Design review of a minibinder against ribonuclease VapC

The binder covers a mostly helical surface of the bacterial ribonuclease VapC. Leucines, alanines, a valine, a tyrosine and a tryptophan form a nonpolar patch, bordered by arginines and a histidine along one stretch of the target and by acidic residues and exposed backbone along another.

Target sequence: MILDTNAVSALADGVASLEVAAARVDVFALPVIVIGEFRFGILRSRHRRRYESWLDRLVAVCNVLRLDEETAAHYSTLREELRAAGRPIPSNDAWIAALARQHDLPVLSRDAHFDEVTGLTRTSW

Starting binder, 64 residues: MKNSKKQQKAILDLFGKASLKKQLEAYDKAKAQGDPKADEKFDKAQNKRFDALKKVIKEEEENQ

This is the structural model for those sequences.
């Protein structure tokens, strides 16, 4: 299960509706892009250091996903599919979707943009 | 297949009162009361939850 940025935020907030979906996950997968987005989102928090410590602990129990040349091939293919269908998605979502195709993993997200990607399973809460 | 009941429990222990949001609220209250151990209590609570989950994941990997 790949965690999107909104899933990481919901986990930090302890959102009750996420509990069932999260408890059934065998392995959390965490894209480096999502780590970067979350770190950016907490930079101005008065609790920045506590958030960073929490994130470091979360990272330690996740399978961290990096971008590589195989990811880039999936990215270019799915970007063209979406462009041709007239359904483009934000660049960061396209990178996350490329990782999902590469690893054959569903995405835990409230972002419906992932539903535009053929063959990708999105789990919400 | 499905993750173990031990792993499910360890994941669920990240929610509710043990969530980061609730732990930050407890930290703010402790700092406002002048508790000199507020930082230590926060770190201990975080470590307890994530160390338990990490241990279960590692044990299940070794049994595969």
């Amino acid at each position: 299960m790949i965690l999107d940025t909104n899933a990481v935020s919901a986990l930090a907030d302890g959102v009750a509706s996420l509990e069932v979906a999260a408890a059934r996950v065998d392995v959390f997968a965490l894209p480096v892009i999502v780590i970067g987005e979350f770190r950016f989102g907490i930079l101005r928090s008065r609790h920045r250091r506590r958030y960073e410590s929490w994130l470091d602990r979360l990272v330690a129990v996740c399978n961290v996903l990096r971008l590589d040349e195989e990811t880039a091939a999936h990215y270019s293919t799915l970007r063209e599919e979406l462009r041709a269908a007239g359904r483009p998605i934000p660049s960061n979502d396209a990178w996350i979707a490329a990782l999902a195709r590469q690893h054959d993993l569903p995405v835990l997200s409230r972002d419906a943009h992932f539903d535009e990607v053929t063959g990708l399973t999105r789990t919400s809460w | 297949m499905k993750n173990s009941k031990k792993q499910q429990k360890a994941i669920l222990d990240l929610f509710g009162k043990a969530s980061l949001k609730k732990q930050l609220e407890a930290y703010d209250k402790a700092k406002a009361q002048g508790d000199p151990k507020a930082d230590e209590k926060f770190d201990k609570a975080q470590n307890k939850r994530f160390d338990a989950l990490k241990k279960v994941i590692k044990e299940e990997e070794e049994n595969q």

All structures and outcomes here are computed predictions, with no experimental measurement behind them.

The binder's first helix lies along target Leu11 to Phe28, its second meets target Ala12 and the region around Arg50, and its third follows target Arg50 to Val61. Each trial makes one change to the current lead, which at first is the starting binder.

1. Binder leucine 20 to isoleucine. Leu20, in the second helix, rests against target Ala12, Tyr51 and Trp54 and shares a backbone hydrogen bond with Ala12. With this change, binding is predicted to be compromised. Ile20 keeps those contacts, but the binder shifts and its N-terminal hydrogen bonds to the target rearrange. A side chain that branches next to the backbone may fit this spot less comfortably.

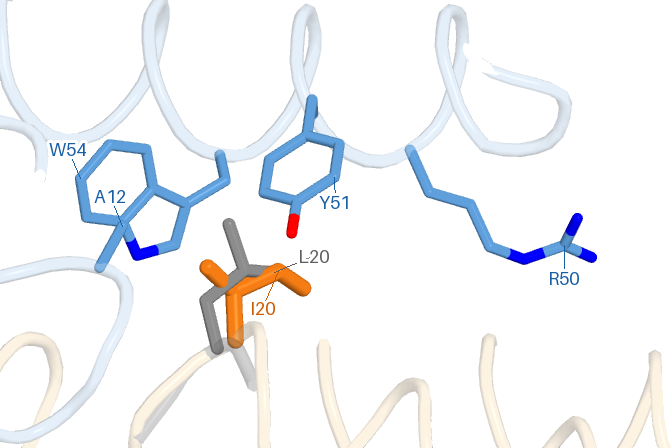
Binder leucine 20 to isoleucine, with the old side chain in gray, the new one in orange, and target Ala12, Arg50, Tyr51 and Trp54 in blue. These views use one predicted model apiece and draw its polar contacts as dashes; some don't hold up in repeat predictions, and the text doesn't count them.

2. Binder asparagine 47 to aspartate. Asn47, in the third helix, hydrogen-bonds to target Arg57. With aspartate, the modelled binder grips the target far worse. Asp47 forms a salt bridge with Arg57, while binder Phe15 loses touch with target Gly14 and Val15. The new charge pair looks attractive, and the contacts do not readily explain so large a loss.

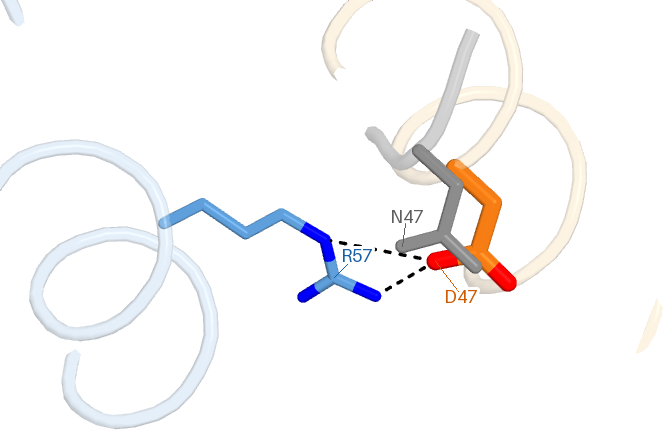
Binder asparagine 47 to aspartate, beside target Arg57.

3. Binder glutamate 62 to lysine. Glu62 sits near the end of the third helix and has no lasting contact with the target. My read is a large predicted loss in affinity. Lys62 finds no partner either, yet binder Asn3, Ile11 and Phe15 lose contacts with target Val25, Ala22 and Gly14, respectively. The charge reversal might act indirectly, but nothing local accounts for the result.

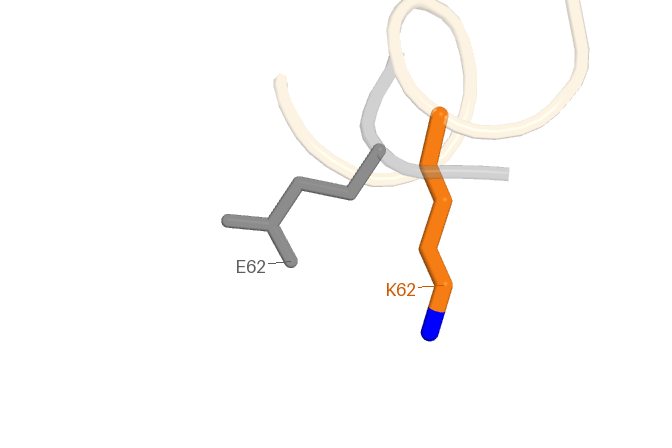
Binder glutamate 62 to lysine, with the old binder laid onto the new pose and no target residue close enough to draw.

4. Binder phenylalanine 50 to leucine. From the third helix, Phe50 lies against target Trp54, Arg57, Leu58 and Val61. Put simply, the changed binder is expected to stick less tightly. Leu50 only grazes Arg57, and the binder shifts: its Asn3 and Gln7 lose hydrogen bonds to the target backbone, while its Gln8 gains one. Leucine is probably too small to span the patch that the ring covers.

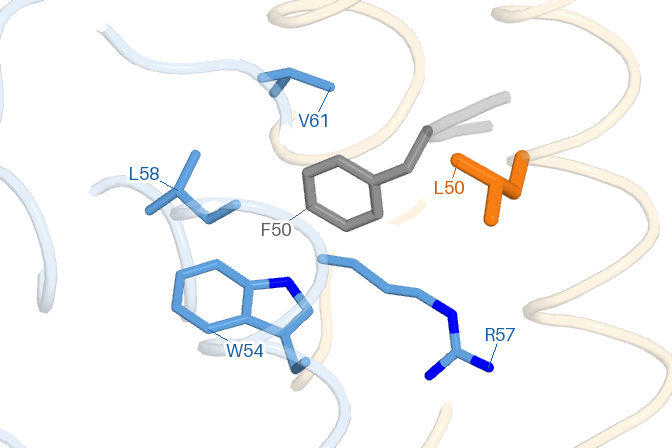
Binder phenylalanine 50 to leucine, with target Trp54, Arg57, Leu58 and Val61.

5. Binder glutamine 7 to alanine. Gln7, in the first helix, hydrogen-bonds to the backbone of target Asp26. The computed consequence for complex formation is a loss. Ala7 makes no stable contact, and binder Ile11 and Phe15 give up some packing as well. A methyl group cannot supply the hydrogen bond, which likely helps hold this helix against the target.

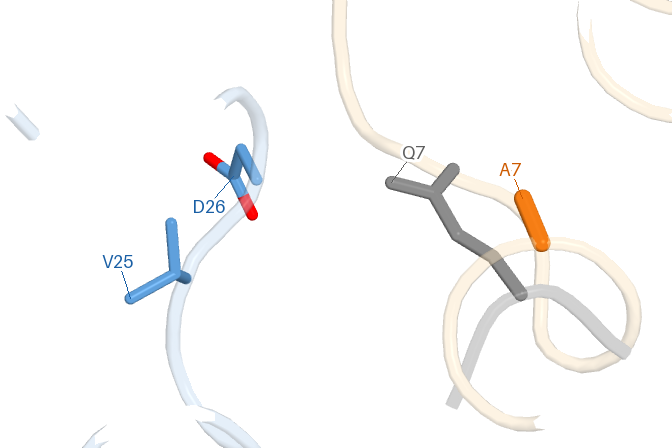
Binder glutamine 7 to alanine, near target Val25 and Asp26.

6. Consider binder lysine 54 to isoleucine, at a third-helix position that leans on target Val61. The change helps predicted binding and enters the current lead. Ile54 still touches Val61, and a nonpolar side chain plausibly suits that neighbor better than a charged one. The first helix also repacks, which may contribute. Binder Phe15 trades target Gly14 and Val15 for Trp54 and Leu58, binder Gln8 meets target Ala23, and binder Ile11 leaves target Phe28.

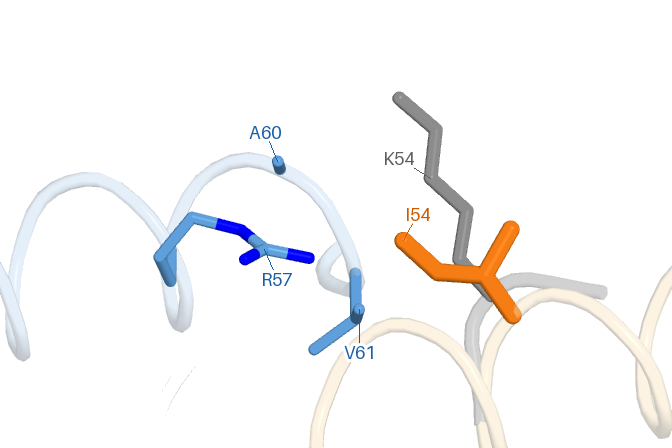
Binder lysine 54 to isoleucine, with target Arg57, Ala60 and Val61.

7. Binder aspartate 28 to isoleucine. Asp28, in the second helix, forms a salt bridge with target Arg46 and a hydrogen bond with target His47. If isoleucine takes its place, binding is expected to suffer. Ile28 touches His47 but makes neither polar interaction, and binder Tyr27 loses its own contact with that histidine. Nonpolar packing seems a poor substitute at this basic edge.

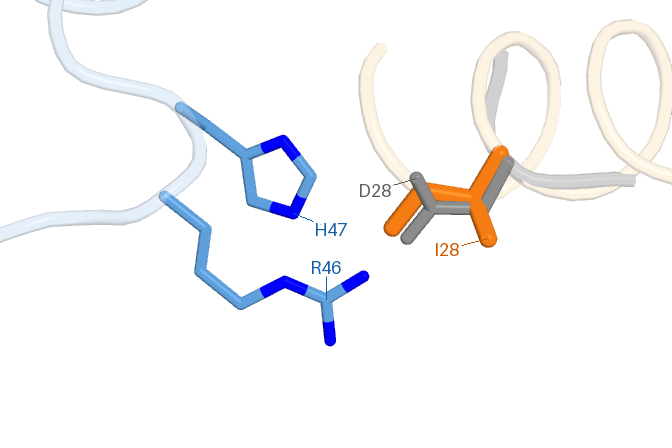
Binder aspartate 28 to isoleucine, beside target Arg46 and His47.

8. Binder aspartate 28 to glutamine. The same aspartate, paired with target Arg46 and His47, now gives way to a neutral amide. With glutamine, the modelled grip on the target is worse. Gln28 touches His47 and hydrogen-bonds to it, but the salt bridge is gone and binder Tyr27 again parts from His47. Taken together, the two replacements suggest that the negative charge matters and a hydrogen bond alone is insufficient.

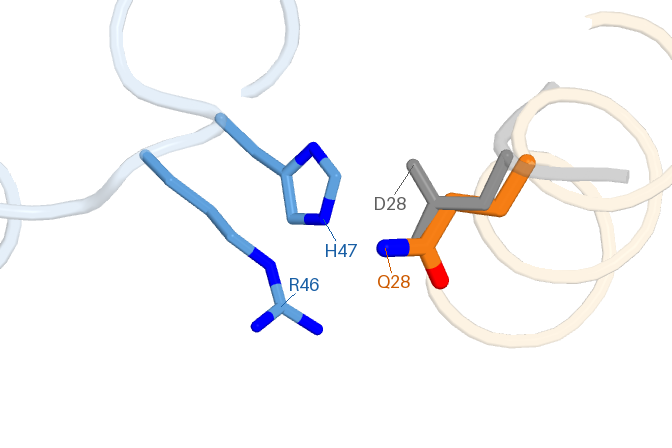
Binder aspartate 28 to glutamine, beside target Arg46 and His47.

9. Binder aspartate 39 to tyrosine. Asp39, in the third helix, forms a salt bridge with target Arg50. I read the prediction as no real difference in affinity, and the current lead keeps aspartate. Tyr39 lies against Arg50, and binder Gln46 gains a hydrogen bond to the backbone of target Trp54. These contacts may roughly repay the lost charge pair.

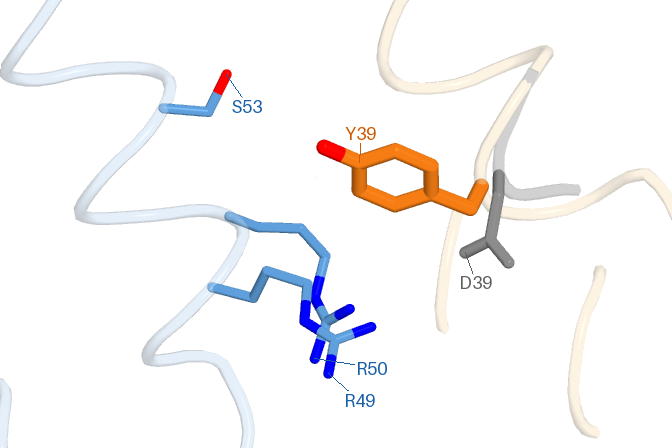
Binder aspartate 39 to tyrosine, with target Arg49, Arg50 and Ser53.

10. Binder leucine 20 to valine. Leu20 nestles among target Ala12, Tyr51 and Trp54, with its backbone bonded to that of Ala12. In short, the binder is predicted to stick far less tightly. Val20 touches the same residues but loses the backbone hydrogen bond, and binder Gln7 loses its bond to target Asp26. Valine branches next to the backbone as isoleucine does, and its shorter reach probably worsens the fit.

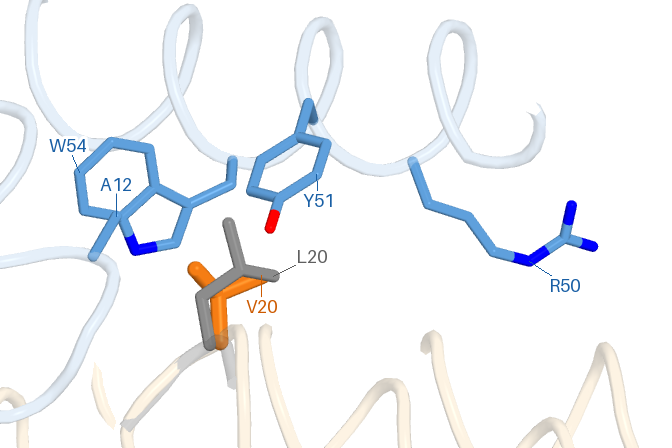
Binder leucine 20 to valine, with target Ala12, Arg50, Tyr51 and Trp54.

11. Binder phenylalanine 15 to leucine. In the current lead, this first-helix ring contacts target Leu11, Trp54 and Leu58. For complex formation, the computed result is a large loss. The binder can no longer be placed reliably on the target, so the contacts of Leu15 are unknown. The ring likely anchors the helix by filling nonpolar space that leucine cannot.

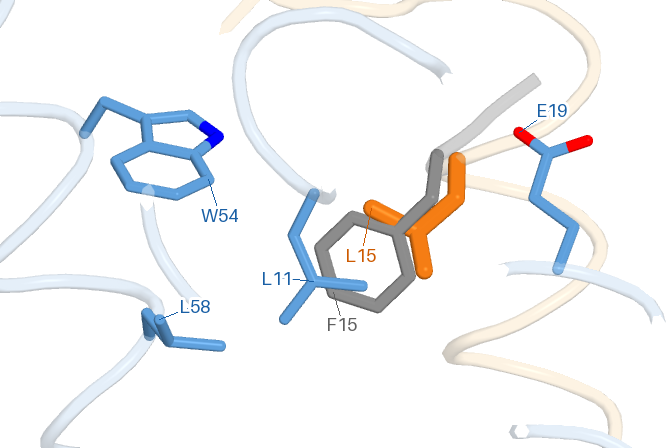
Binder phenylalanine 15 to leucine, with target Leu11, Glu19, Trp54 and Leu58.

12. Take binder glutamine 7 to arginine, where the glutamine hydrogen-bonds to the backbone of target Asp26. This change is predicted to help binding, and it joins Ile54 in the current lead. Arg7 preserves the hydrogen bond and adds a salt bridge to the Asp26 side chain. Whereas alanine removes the link, a long, positively charged donor appears to reinforce it.

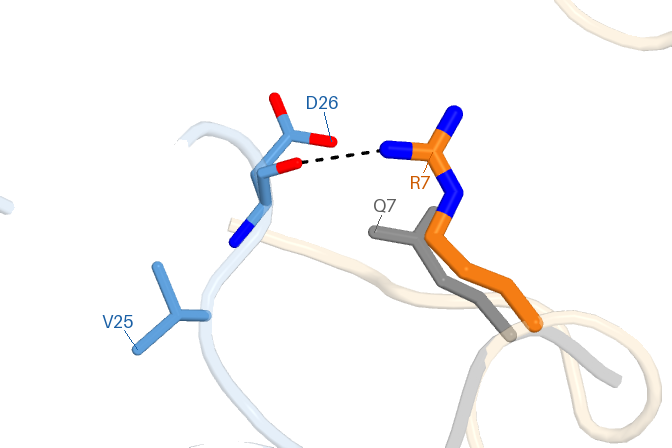
Binder glutamine 7 to arginine, near target Val25 and Asp26.

13. Binder glutamine 46 to methionine. In the current lead's third helix, Gln46 hydrogen-bonds to target Ser53 and rests on target Trp54. If methionine replaces it, binding is expected to improve, so the change is carried forward. Met46 gives up the hydrogen bond and lies against both residues. Its flexible, nonpolar side chain probably suits the tryptophan surface better than an amide does.

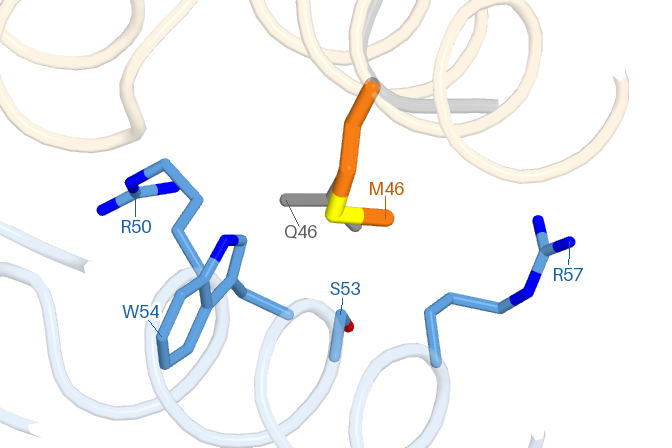
Binder glutamine 46 to methionine, with target Arg50, Ser53, Trp54 and Arg57.

14. Binder lysine 21 to tyrosine. Lys21, in the second helix, touches target Asp13 and shares a backbone hydrogen bond with target Ala12. With tyrosine, the binder has a weaker predicted grip. Tyr21 keeps both interactions, so the contacts leave the loss unexplained. One possibility is that a positive charge near Asp13 is useful even without a salt bridge.

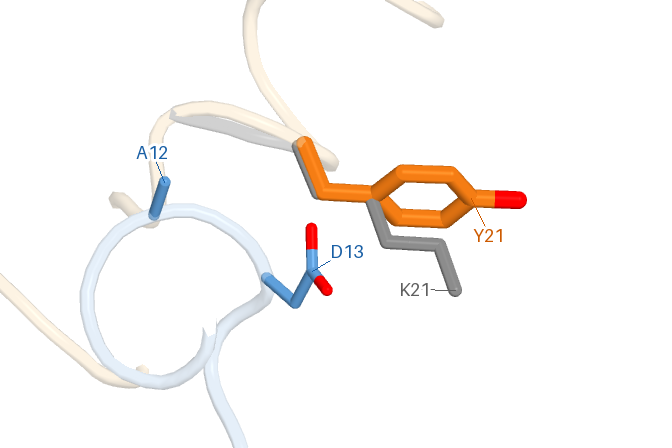
Binder lysine 21 to tyrosine, beside target Ala12 and Asp13.

15. Binder phenylalanine 50 to leucine, now with Arg7, Met46 and Ile54 in place. Phe50 still covers target Trp54, Arg57, Leu58 and Val61. My read this time is a large drop in computed affinity. Leu50 reaches only Arg57, and the binder moves, exchanging the hydrogen bonds from its Asn3 to the target backbone for others from its Gln8. The nonpolar neighbors on the third helix apparently cannot stand in for the ring.

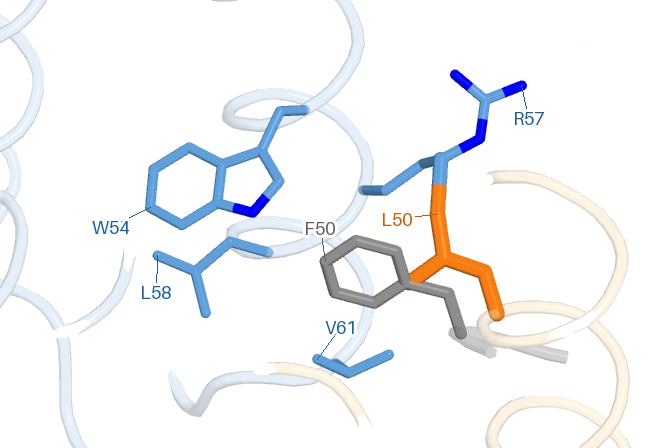
Binder phenylalanine 50 to leucine, among target Trp54, Arg57, Leu58 and Val61.

16. Binder glutamate 25 to lysine. Glu25, in the second helix, has no persistent partner on the target. Put simply, the binder is predicted to stick about as before, and the current lead keeps glutamate. Lys25 does not engage the target either, which probably explains why this position tolerates a charge reversal.

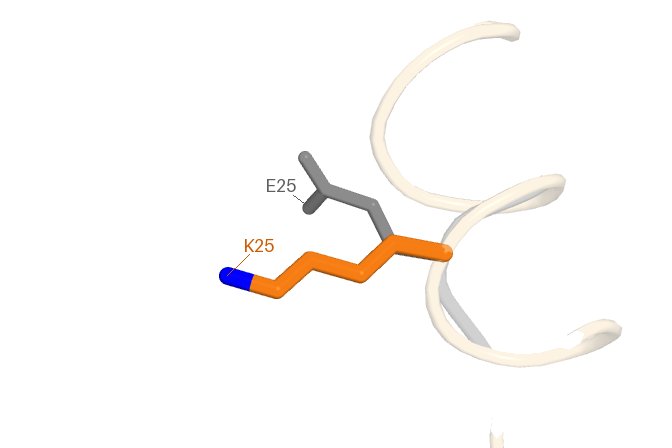
Binder glutamate 25 to lysine, with no target residue near enough to draw.

17. Binder phenylalanine 42 to glutamate. Phe42, in the third helix, lies against target Arg50. The predicted consequence is a large loss in complex formation. No dependable bound arrangement emerges, so Glu42 cannot be assigned contacts. Although glutamate could in principle pair with arginine, the ring's broad surface seems to matter more, perhaps for the binder's own fold as well.

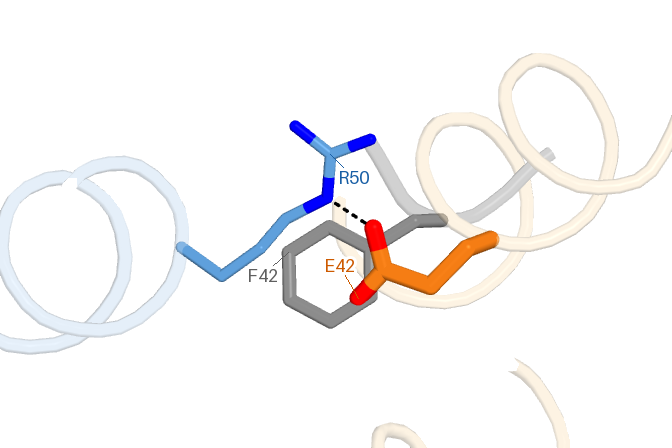
Binder phenylalanine 42 to glutamate, beside target Arg50.

18. Consider binder tyrosine 27 to arginine. From the second helix, Tyr27 contacts target His47 and Arg50 and hydrogen-bonds to the latter. The change badly hurts predicted binding. Arg27 puts a positive charge close to Arg50, making repulsion a likely cause. Binder Asp39 and Asp43 gain contacts with Arg50, but binder Met1 loses its contact with target Asp26 and binder Arg7 loses its salt bridge there.

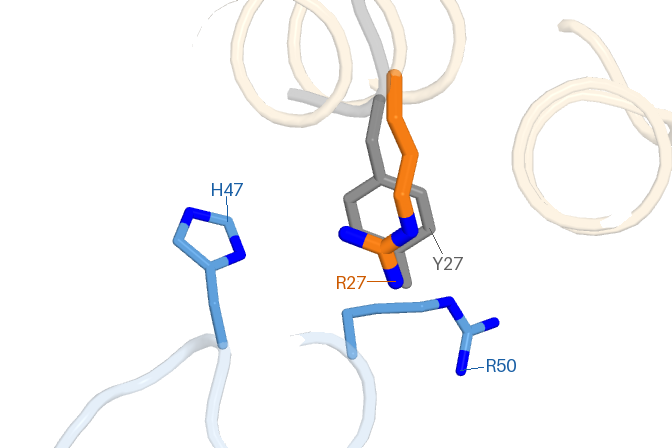
Binder tyrosine 27 to arginine, with target His47 and Arg50.

The best design overall is the one from trial 13, which combines lysine 54 to isoleucine, glutamine 7 to arginine and glutamine 46 to methionine. Its predicted binding is far better than that of the starting binder, and its interface is modelled with confidence.

Final binder: MKNSKKRQKAILDLFGKASLKKQLEAYDKAKAQGDPKADEKFDKAMNKRFDALIKVIKEEEENQ

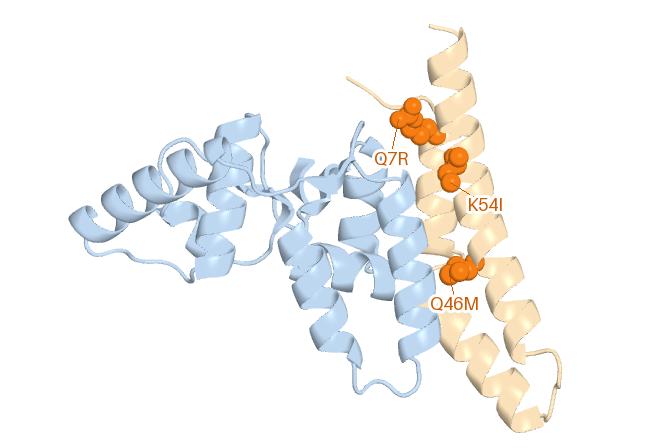
The whole final complex, with the target in pale blue, the binder in pale orange and the side chains that differ from the start as orange spheres.

Against this target, the predictions favor broad nonpolar coverage of the patch around target Trp54, Leu58 and Val61. On the binder, that means aromatic rings at positions 15 and 50, leucine at 20 with its backbone bond to target Ala12, and nonpolar side chains such as methionine at 46 and isoleucine at 54. Binder Ile11, Leu12, Leu24 and Leu53 also line the interface, but their importance is untested.

Around the patch, the predictions favor binder Arg7 against target Asp26, binder Asp28 against target Arg46 and His47, and binder Lys21 beside target Asp13. Target Arg50 is best served by the rings of binder Tyr27 and Phe42, while binder position 39 accepts either aspartate or tyrosine.

The predictions argue against shrinking binder Phe15 or Phe50 to leucine, putting isoleucine or valine at 20, removing the hydrogen-bond donor at 7, neutralizing 28 or placing a positive charge at 27. Acids facing the target's arginines are not automatically helpful, since both Glu42 and Asp47 in the binder sharply reduce predicted binding. Even positions away from the target need checking: lysine is tolerated at binder position 25 but strongly disfavored at 62.